Designing a minibinder against a BFN domain-containing protein

The target was a BFN domain-containing protein from Thermoprotei.

Target sequence: MDDDLLLVREIYGQVIKKKVFYGNKSFSILDTRIKCILEDNRKFYLERASPEIVFFLRELNGKQTRDDRERFVDILMSIPGIIDSLSKYMRKIVIDNYDEKTGLYSASVEFCDGSIVIKRKMIPSHAIFLAKLAKKPVYVKKSLVDQQEEMYNLLVELESLNNDRDEYEEDEYI

Starting binder: MVEKLKKMTRKELIEKLKEAIEIIKELIEEYGADSKPVKEQIDYAYYLVLLYQGSPRAKEIGAIAIANGKFNN

Predicted starting complex, target first:
Amino acid sequence: MDDDLLLVREIYGQVIKKKVFYGNKSFSILDTRIKCILEDNRKFYLERASPEIVFFLRELNGKQTRDDRERFVDILMSIPGIIDSLSKYMRKIVIDNYDEKTGLYSASVEFCDGSIVIKRKMIPSHAIFLAKLAKKPVYVKKSLVDQQEEMYNLLVELESLNNDRDEYEEDEYI
Amino acid sequence: MVEKLKKMTRKELIEKLKEAIEIIKELIEEYGADSKPVKEQIDYAYYLVLLYQGSPRAKEIGAIAIANGKFNN
């Protein structure tokens, strides 16, 4: 294993209620995100993840019944040849970049068609969906995990110094 | 300056937040936890958190707060 990468052991789709702060006031918004539990038991989050993928992941974990109308993802899952082809050609999926300009993560997905390896830059939630279909592992670059962990620790410290507010929290909305 | 903060990377924002937290601790000791200087510095620290999260509202909120004198360091 590359020491720069961490294997994602568990993947959960979440709908969360976030507090947004403006001065000494706050209000709540809903967001869809992906929670990754890594091989070293640390957590990595993809905020503002594609809602359709988040709900798909929630359904895999036994959450929430959808109506009886099929979605695009349901149709893809029903075609065995597509899954077999993805499993054959797709290899490694790595969440490896954060773009400071857009504020968004990206994933590298490798496809190999025999002798040529093609890397694609993908939306991480979409790459995770493909990995679930193809039964391929998902990795996160260690530096991205370290950065999120450092920020979380600072936020906890900041909350401990703030007498005027409830502790910062995110509630999973069901 | 709001424009300087908006250009910062996540690593730079983390360092700024560490600095702000140390200033909060100093202001608490100097003026007390419920004082105006402490509350204003805490507001600045939360603005840095919003910038780190990449919120479009953080950029607009920062401009409004500076216009109202909230980031007087």
């Amino acid at each position: 294993m590359d020491d720069d990468l961490l294997l994602v052991r568990e993947i959960y789709g979440q709908v969360i209620k976030k507090k947004v702060f403006y001065g000494n006031k706050s209000f709540s918004i809903l967001d869809t995100r992906i929670k990754c539990i890594l091989e070293d038991n640390r957590k990595f989050y993809l905020e503002r993840a594609s809602p359709e993928i988040v709900f798909f992941l929630r359904e895999l974990n036994g959450k929430q019944t959808r109506d009886d109308r099929e979605r695009f993802v349901d149709i893809l899952m029903s075609i065995p040849g597509i899954i077999d082809s993805l499993s054959k050609y797709m290899r490694k999926i790595v969440i490896d970049n954060y773009d400071e300009k857009t504020g968004l993560y990206s994933a590298s997905v490798e496809f190999c068609d025999g002798s040529i390896v093609i890397k694609r830059k993908m939306i991480p939630s979409h790459a995770i969906f493909l990995a679930k279909l193809a039964k391929k592992p998902v990795y996160v670059k260690k530096s991205l995990v370290d950065q999120q962990e450092e920020m979380y620790n600072l936020l906890v410290e900041l909350e401990s110094l703030n007498n005027d507010r409830d502790e910062y929290e995110e509630d999973e909305y069901i | 300056m709001v424009e300087k903060l908006k250009k910062m990377t996540r690593k730079e924002l983390i360092e700024k937040l560490k600095e702000a937290i140390e200033i909060i601790k100093e202001l608490i000791e100097e003026y007390g936890a419920d004082s105006k200087p402490v509350k204003e510095q805490i507001d600045y620290a939360y603005y840095l958190v919003l910038l780190y999260q990449g919120s479009p509202r953080a950029k607009e909120i920062g401009a409004i707060a500076i216009a109202n004198g909230k980031f007087n360091n």

All structures and outcomes here were computed, and none was tested by experiment.

1. The first variant was I64A, at a site in binder helix 4 with no consistent target contact. It was predicted to be neutral, and the starting design was kept. Alanine made no consistent contact either, which may explain the tie, although the binder shifted and its K39 lost a salt bridge to target D164.

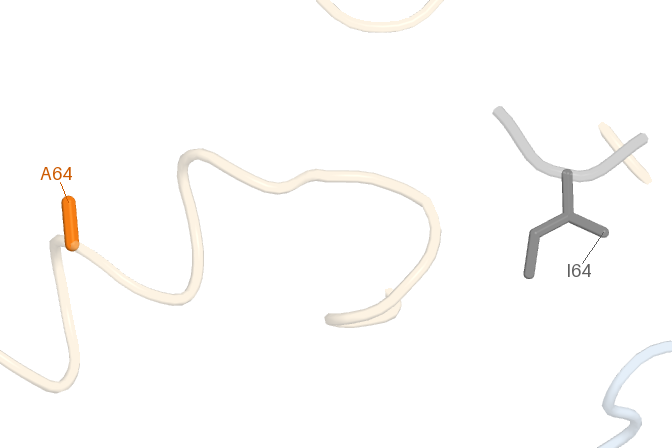
I64A, with the old side chain gray and the new one orange; target residues, blue in close-ups, are too distant to be drawn here. Each close-up shows one of several predicted models, with close polar atoms joined by dashes; only those that persist from model to model count as bonds in the text.

2. In I24V+Y46K+I64N, the binder's I24 (helix 2) had rested against target L161 and its Y46 (helix 3) against target L158, while I64 lay off the interface. The modelled interaction was about as strong as before, so nothing was carried forward. V24 still met target L161, N64 stayed unengaged, and in a shifted pose K46 formed a salt bridge with target E167. That pairing may have offset the lost aromatic contact.

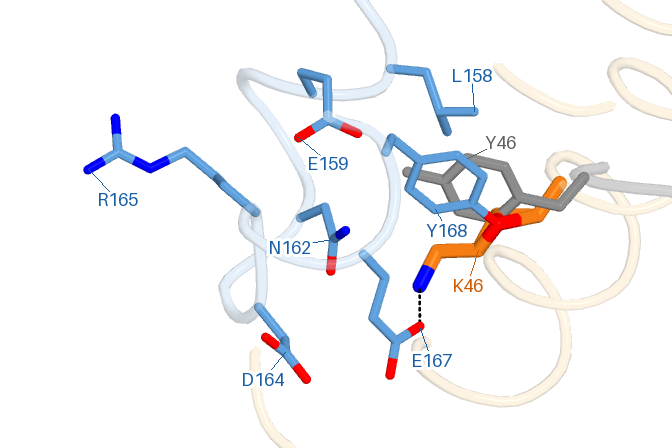
Y46K, with target L158, E159, N162, E167 and Y168.

3. R10E+Y52L replaced binder R10 (helix 2), which hydrogen-bonded to target Y98 and Y105, and binder Y52 (helix 3), which touched target M151 and bonded to the backbone of Q147. The pair was computed to be unfavorable and was dropped. Those bonds disappeared, E10 sat close to target E100, and L52 kept only M151. Charge repulsion and the loss of the ring were both plausible causes.

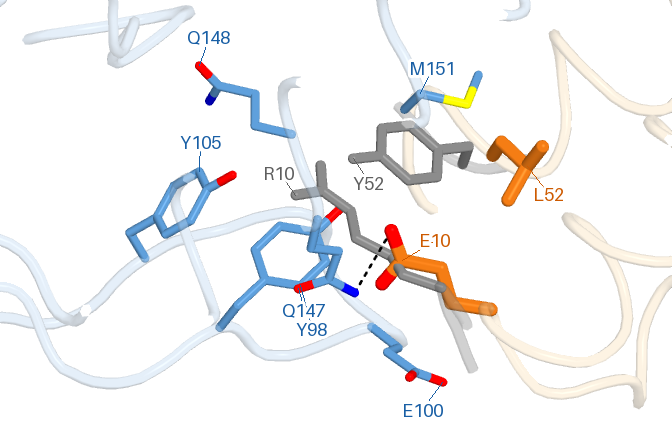
R10E+Y52L, with target Y98, E100, Y105, Q147 and M151.

4. A45G removed a helix 3 methyl group that lay against target L158. The modelled interaction got stronger, and this became the best design so far. Glycine only grazed L158, but binder I42 now reached that leucine, binder I14 met target M151, and binder D43 paired with target K19. Glycine usually costs helix stability, yet here the smaller residue may have let its neighbors settle against the target.

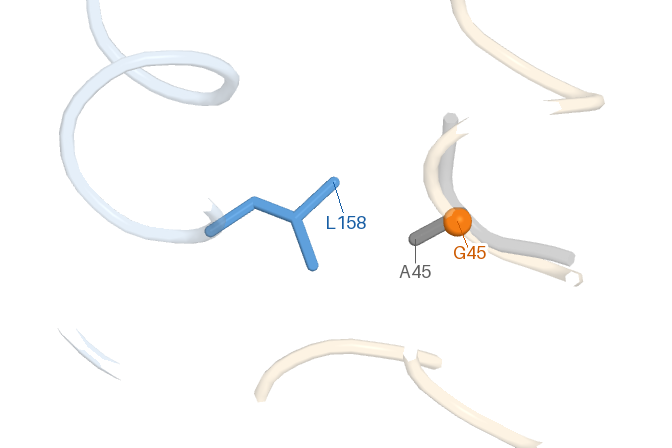
A45G beside target L158.

5. L17F+G54E+N72L changed a helix 2 leucine that contacted target M151 and L154, along with two loop residues that brushed the region around target R48. The variant was predicted to be deleterious and was set aside. F17 extended to target L155 and L158, L72 met target S50, and E54 formed salt bridges with target K18 and R48 while approaching the acidic D31. Binder P56 and R57 lost their contacts with target R48 and V20, respectively, so the added bulk may have displaced useful packing.

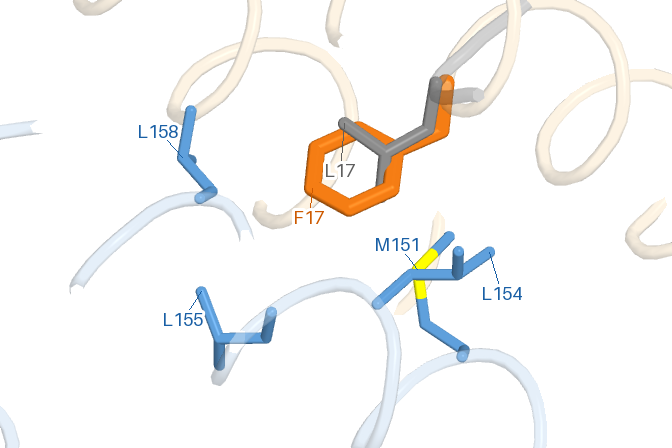
L17F, with target M151, L154, L155 and L158.

6. R10Y exchanged an arginine that, in the best design so far, leaned on target Y98 and hydrogen-bonded to it. The predicted effect was neutral, and arginine stayed. Y10 lay against target Q147 and M151 and bonded to E150, while binder L17 lost its contact with M151. Gains and losses apparently balanced, suggesting that this position did not need a positive charge.

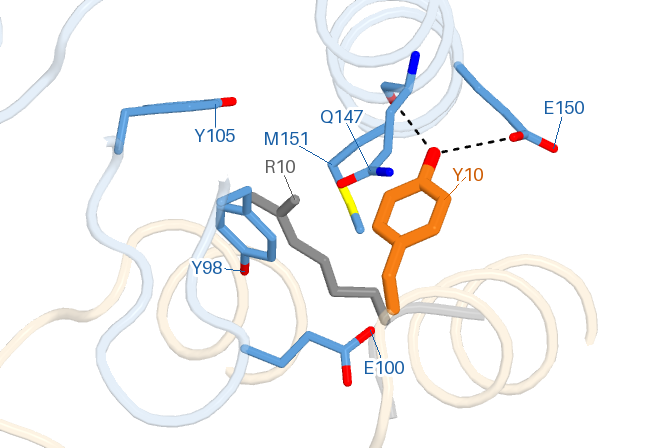
R10Y, with target Y98, E100, Q147, E150 and M151.

7. Q53E put a carboxylate in place of a helix 3 amide; the glutamine had touched target E47 and hydrogen-bonded to target Y152. This substitution was computed to be unfavorable and was not kept. E53 gained a salt bridge to target K18, but lost the Y152 bond and placed negative charge beside E47. The new ion pair probably could not repay those costs.

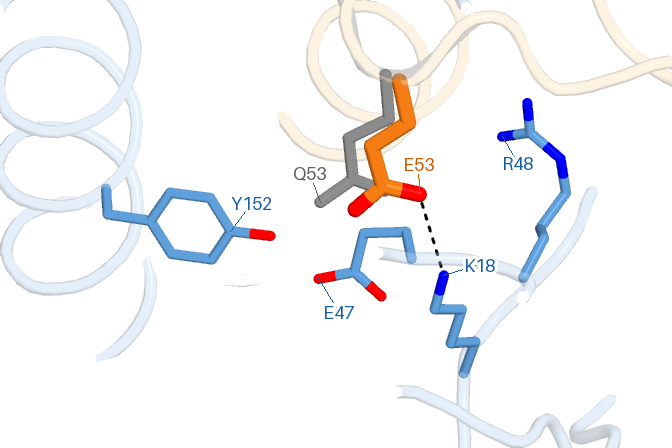
Q53E, with target K18, E47, R48 and Y152.

8. L13M+Q53E+S55L combined that substitution with changes at binder L13 (helix 2) and S55 (a loop), which only skimmed target M151 and R48, respectively. The modelled interaction got much weaker, and the variant was discarded. M13 engaged target M151 and L55 met target V20, but E53 left the glutamine's partners and merely grazed target Y168. Binder K25 and I28 also lost target L161, suggesting a disturbance that spread along the interface.

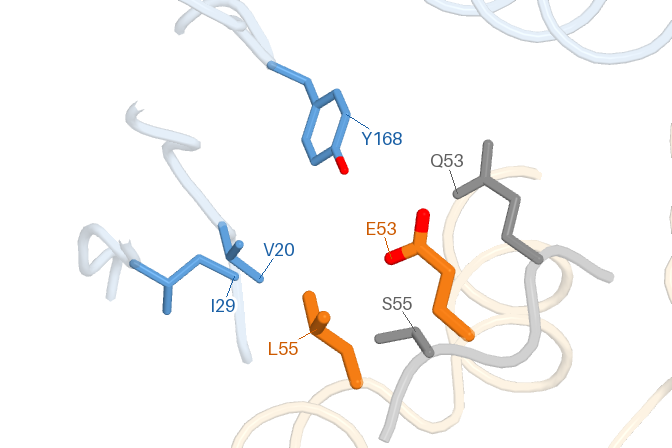
Q53E+S55L, with target V20, I29 and Y168.

9. E40D shortened an acidic side chain in helix 3 that had no lasting target contact. It was predicted to be neutral, leaving the best design so far unchanged. D40 was equally unengaged, which probably explains the result. Elsewhere, contact with target F21 passed from binder Y47 and L50 to binder I61.

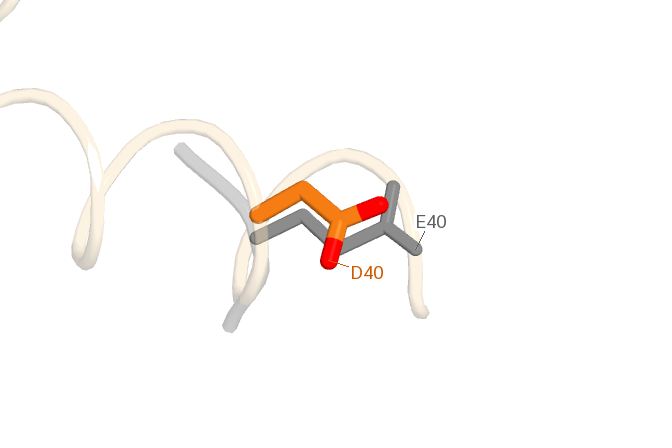
E40D, with no target residue near enough to be drawn.

10. In L17M+Y52F, the binder's leucine had touched target M151 and L154, and its tyrosine had met M151 and bonded to the backbone of target Q147. Computed to be favorable, the pair was carried forward alongside A45G. M17 additionally reached target L158. F52 gave up the Q147 bond but nestled among target Q147, Q148, M151 and Y152, with a backbone hydrogen bond to target Y98. Fuller nonpolar packing was a likely reason, though neither substitution was tested alone.

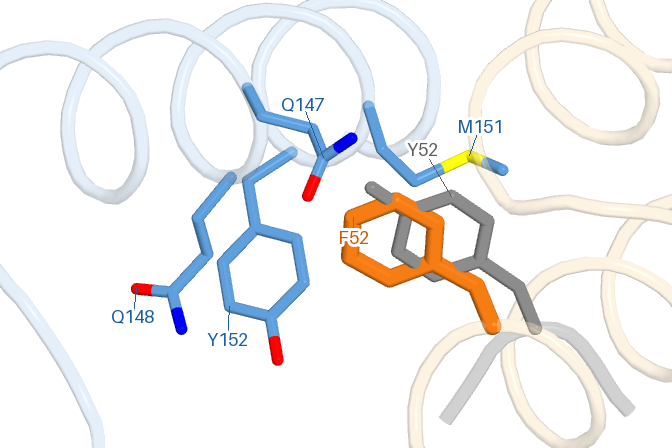
Y52F, with target Q147, Q148, M151 and Y152.

11. R10L+A33H+Q53K altered binder R10, then hydrogen-bonded to target Y105 and Q147; loop residue A33, at the edge of target N163; and Q53, bonded to target K18 and Y152. The combination was predicted to be strongly deleterious and was rejected. H33 settled against N163 and K53 formed a salt bridge with target E47, but the side-chain hydrogen bonds just named were all lost. That loss, and perhaps positive charge near target K18, could account for the decline.

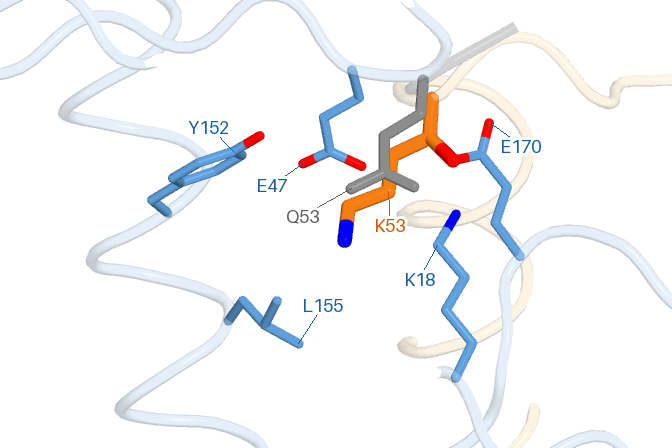
Q53K, with target K18, E47, Y152, L155 and E170.

12. K11Q+K18F replaced two lysines in helix 2. Binder K11 had scarcely reached target Q147, whereas binder K18 paired with target E150 and lay along L154. The modelled interaction got weaker, so both lysines stayed. Q11 remained peripheral, and F18 kept the L154 contact without the salt bridge. Lysine may suit position 18 because it offers both a hydrocarbon stem and a charged tip, although the substitutions were not separated.

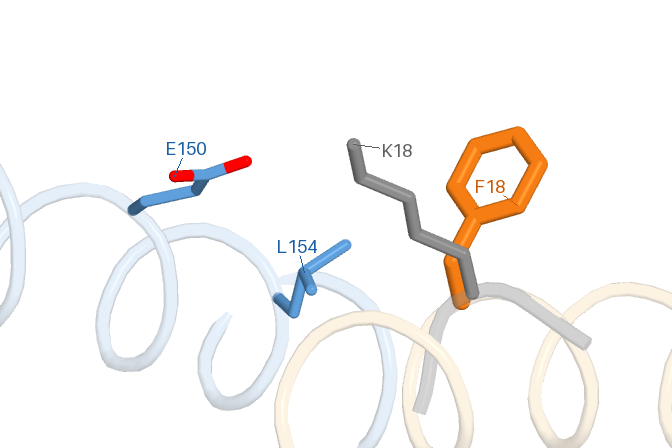
Binder K18F, with target E150 and L154.

13. R10K+I61M changed the arginine lodged among target Y98, E100, Y105 and Q147, plus a helix 4 isoleucine with no regular partner. The variant was predicted to be neutral and was not adopted. K10 occupied much the same site and hydrogen-bonded to the backbone of target G103, while M61 stayed unengaged. The new bond may have compensated for those the arginine had made.

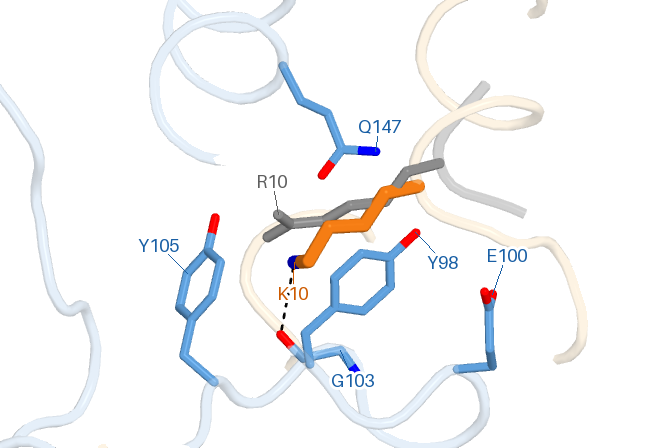
R10K, with target Y98, E100, G103, Y105 and Q147.

14. M17Y+Y46H replaced the methionine spanning target M151, L154 and L158, and a tyrosine that by now touched target L155, L158 and E159 and hydrogen-bonded to N162. It was computed to be highly unfavorable, and neither substitution was kept. Y17 added target L155, while H46 bonded to target E159 and met Y168 but lost the leucines and N162. Crowding at binder position 17 or poorer nonpolar coverage at 46 may have been responsible.

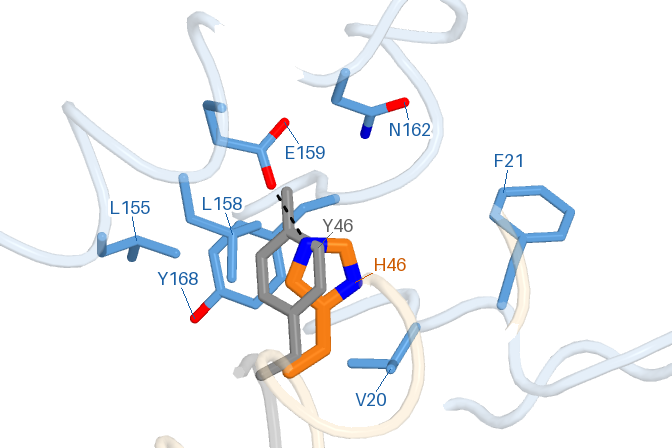
Y46H, with target F21, L155, L158, E159, N162 and Y168.

15. R10Q+Y47N+N73L changed the arginine bonded to target Y105 and Q147, together with binder Y47 (helix 3) and the terminal N73, neither of which held a target contact. The variant was predicted to be beneficial and became the best design so far. Q10 preserved the arginine's contacts without its charge, N47 only brushed target F21, and L73 remained free. Binder T9 gained contact with target E100, and binder Q53 nestled against target Y152, but the contacts did not clearly explain the gain or assign it to one substitution.

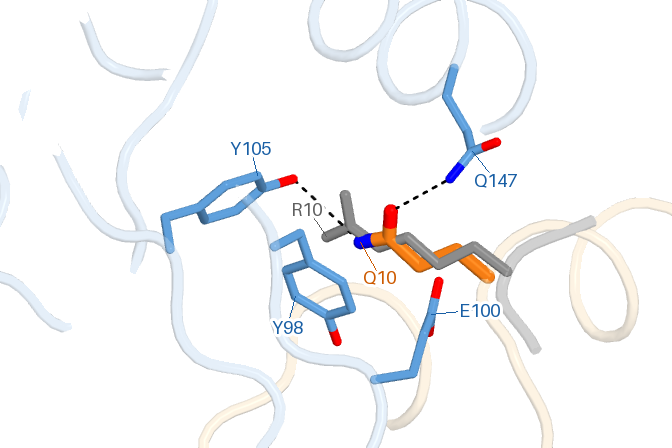
R10Q, with target Y98, E100, Y105 and Q147.

16. In L13E+D43E+Y46W, binder L13 had skimmed target M151, D43 (helix 3) had touched target F21, and Y46 had sat among target F21, L155, L158, E159 and Y168 while bonding to N162. The modelled interaction became far weaker, and the variant was dropped. E13 and E43 kept their predecessors' contacts, but W46 lost L155 and the N162 bond. The larger ring may have fitted poorly, and a charge at position 13 may have unsettled nearby nonpolar packing.

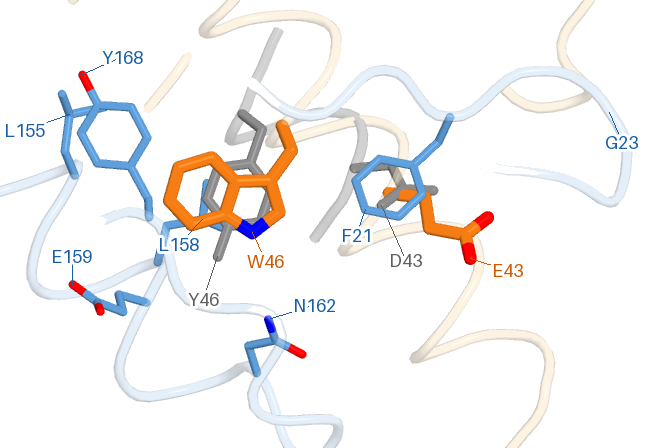
D43E+Y46W, with target F21, L155, L158, E159, N162 and Y168.

17. M8V+I42L+F52E replaced a loop methionine that grazed target E100, a helix 3 isoleucine against target L158 and N162, and the phenylalanine among target Q147, Q148, M151 and Y152. The predicted effect was strongly deleterious, so none was retained. V8 had no lasting contact, and L42 kept the same partners. Of the ring's packing partners E52 retained only M151, though it gained a backbone bond to target R48. Placing a carboxylate in a site suited to a ring was the likeliest cause, but was not tested alone.

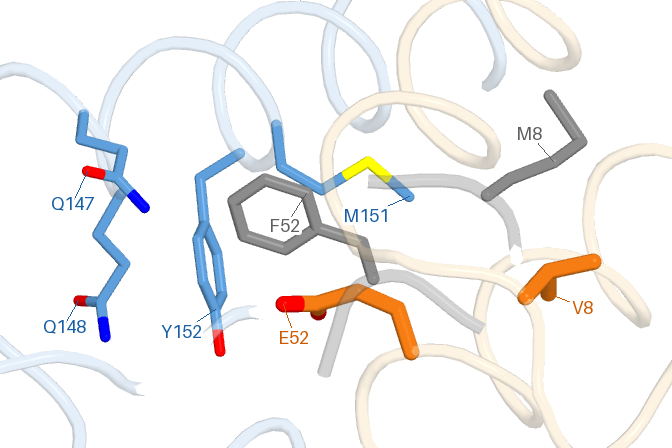
M8V+F52E, with target Q147, Q148, M151 and Y152.

The best design overall was variant 15, carrying R10Q+L17M+A45G+Y47N+Y52F+N73L. Its modelled interaction was much stronger than that of the starting design, and its interface was predicted with confidence.

Final binder: MVEKLKKMTQKELIEKMKEAIEIIKELIEEYGADSKPVKEQIDYGYNLVLLFQGSPRAKEIGAIAIANGKFNL

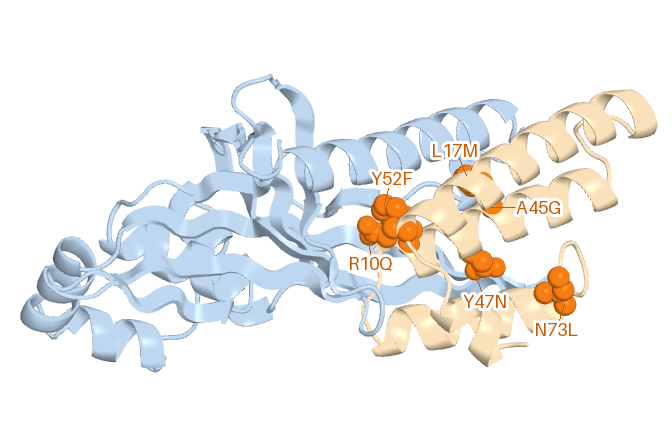
The final complex, with the target pale blue, the binder pale orange and the side chains that differ from the start shown as orange spheres.

The predictions favored a binder whose helices 2 and 3 covered the target's nonpolar stripe of M151, L154, L155, L158 and L161. Binder I14, M17, I21, I24, I28, I42 and V49 supplied that surface, and glycine was preferred to alanine at position 45. Along its edge, binder K18, K25 and K39 paired with target E150, E157 and D164, respectively.

The favored design had phenylalanine at binder position 52, against target M151 and Y152, and tyrosine at 46, combining packing with a hydrogen bond to target N162. Lysine was tolerated at 46 in the starting design, where the tyrosine was less engaged. Position 53, between target K18 and E47, was best served by uncharged glutamine. Position 10 accepted several hydrogen-bond donors, namely glutamine, arginine, lysine and tyrosine.

The predictions argued directly against glutamate at binder position 53. Less certainly, because these came in combinations, they disfavored lysine at 53, glutamate or leucine at 10 and 52, aromatic rings at 17, histidine or tryptophan at 46, and removal of the salt bridge at 18. A new salt bridge was no guarantee of a predicted gain when existing packing or hydrogen bonds were lost with it.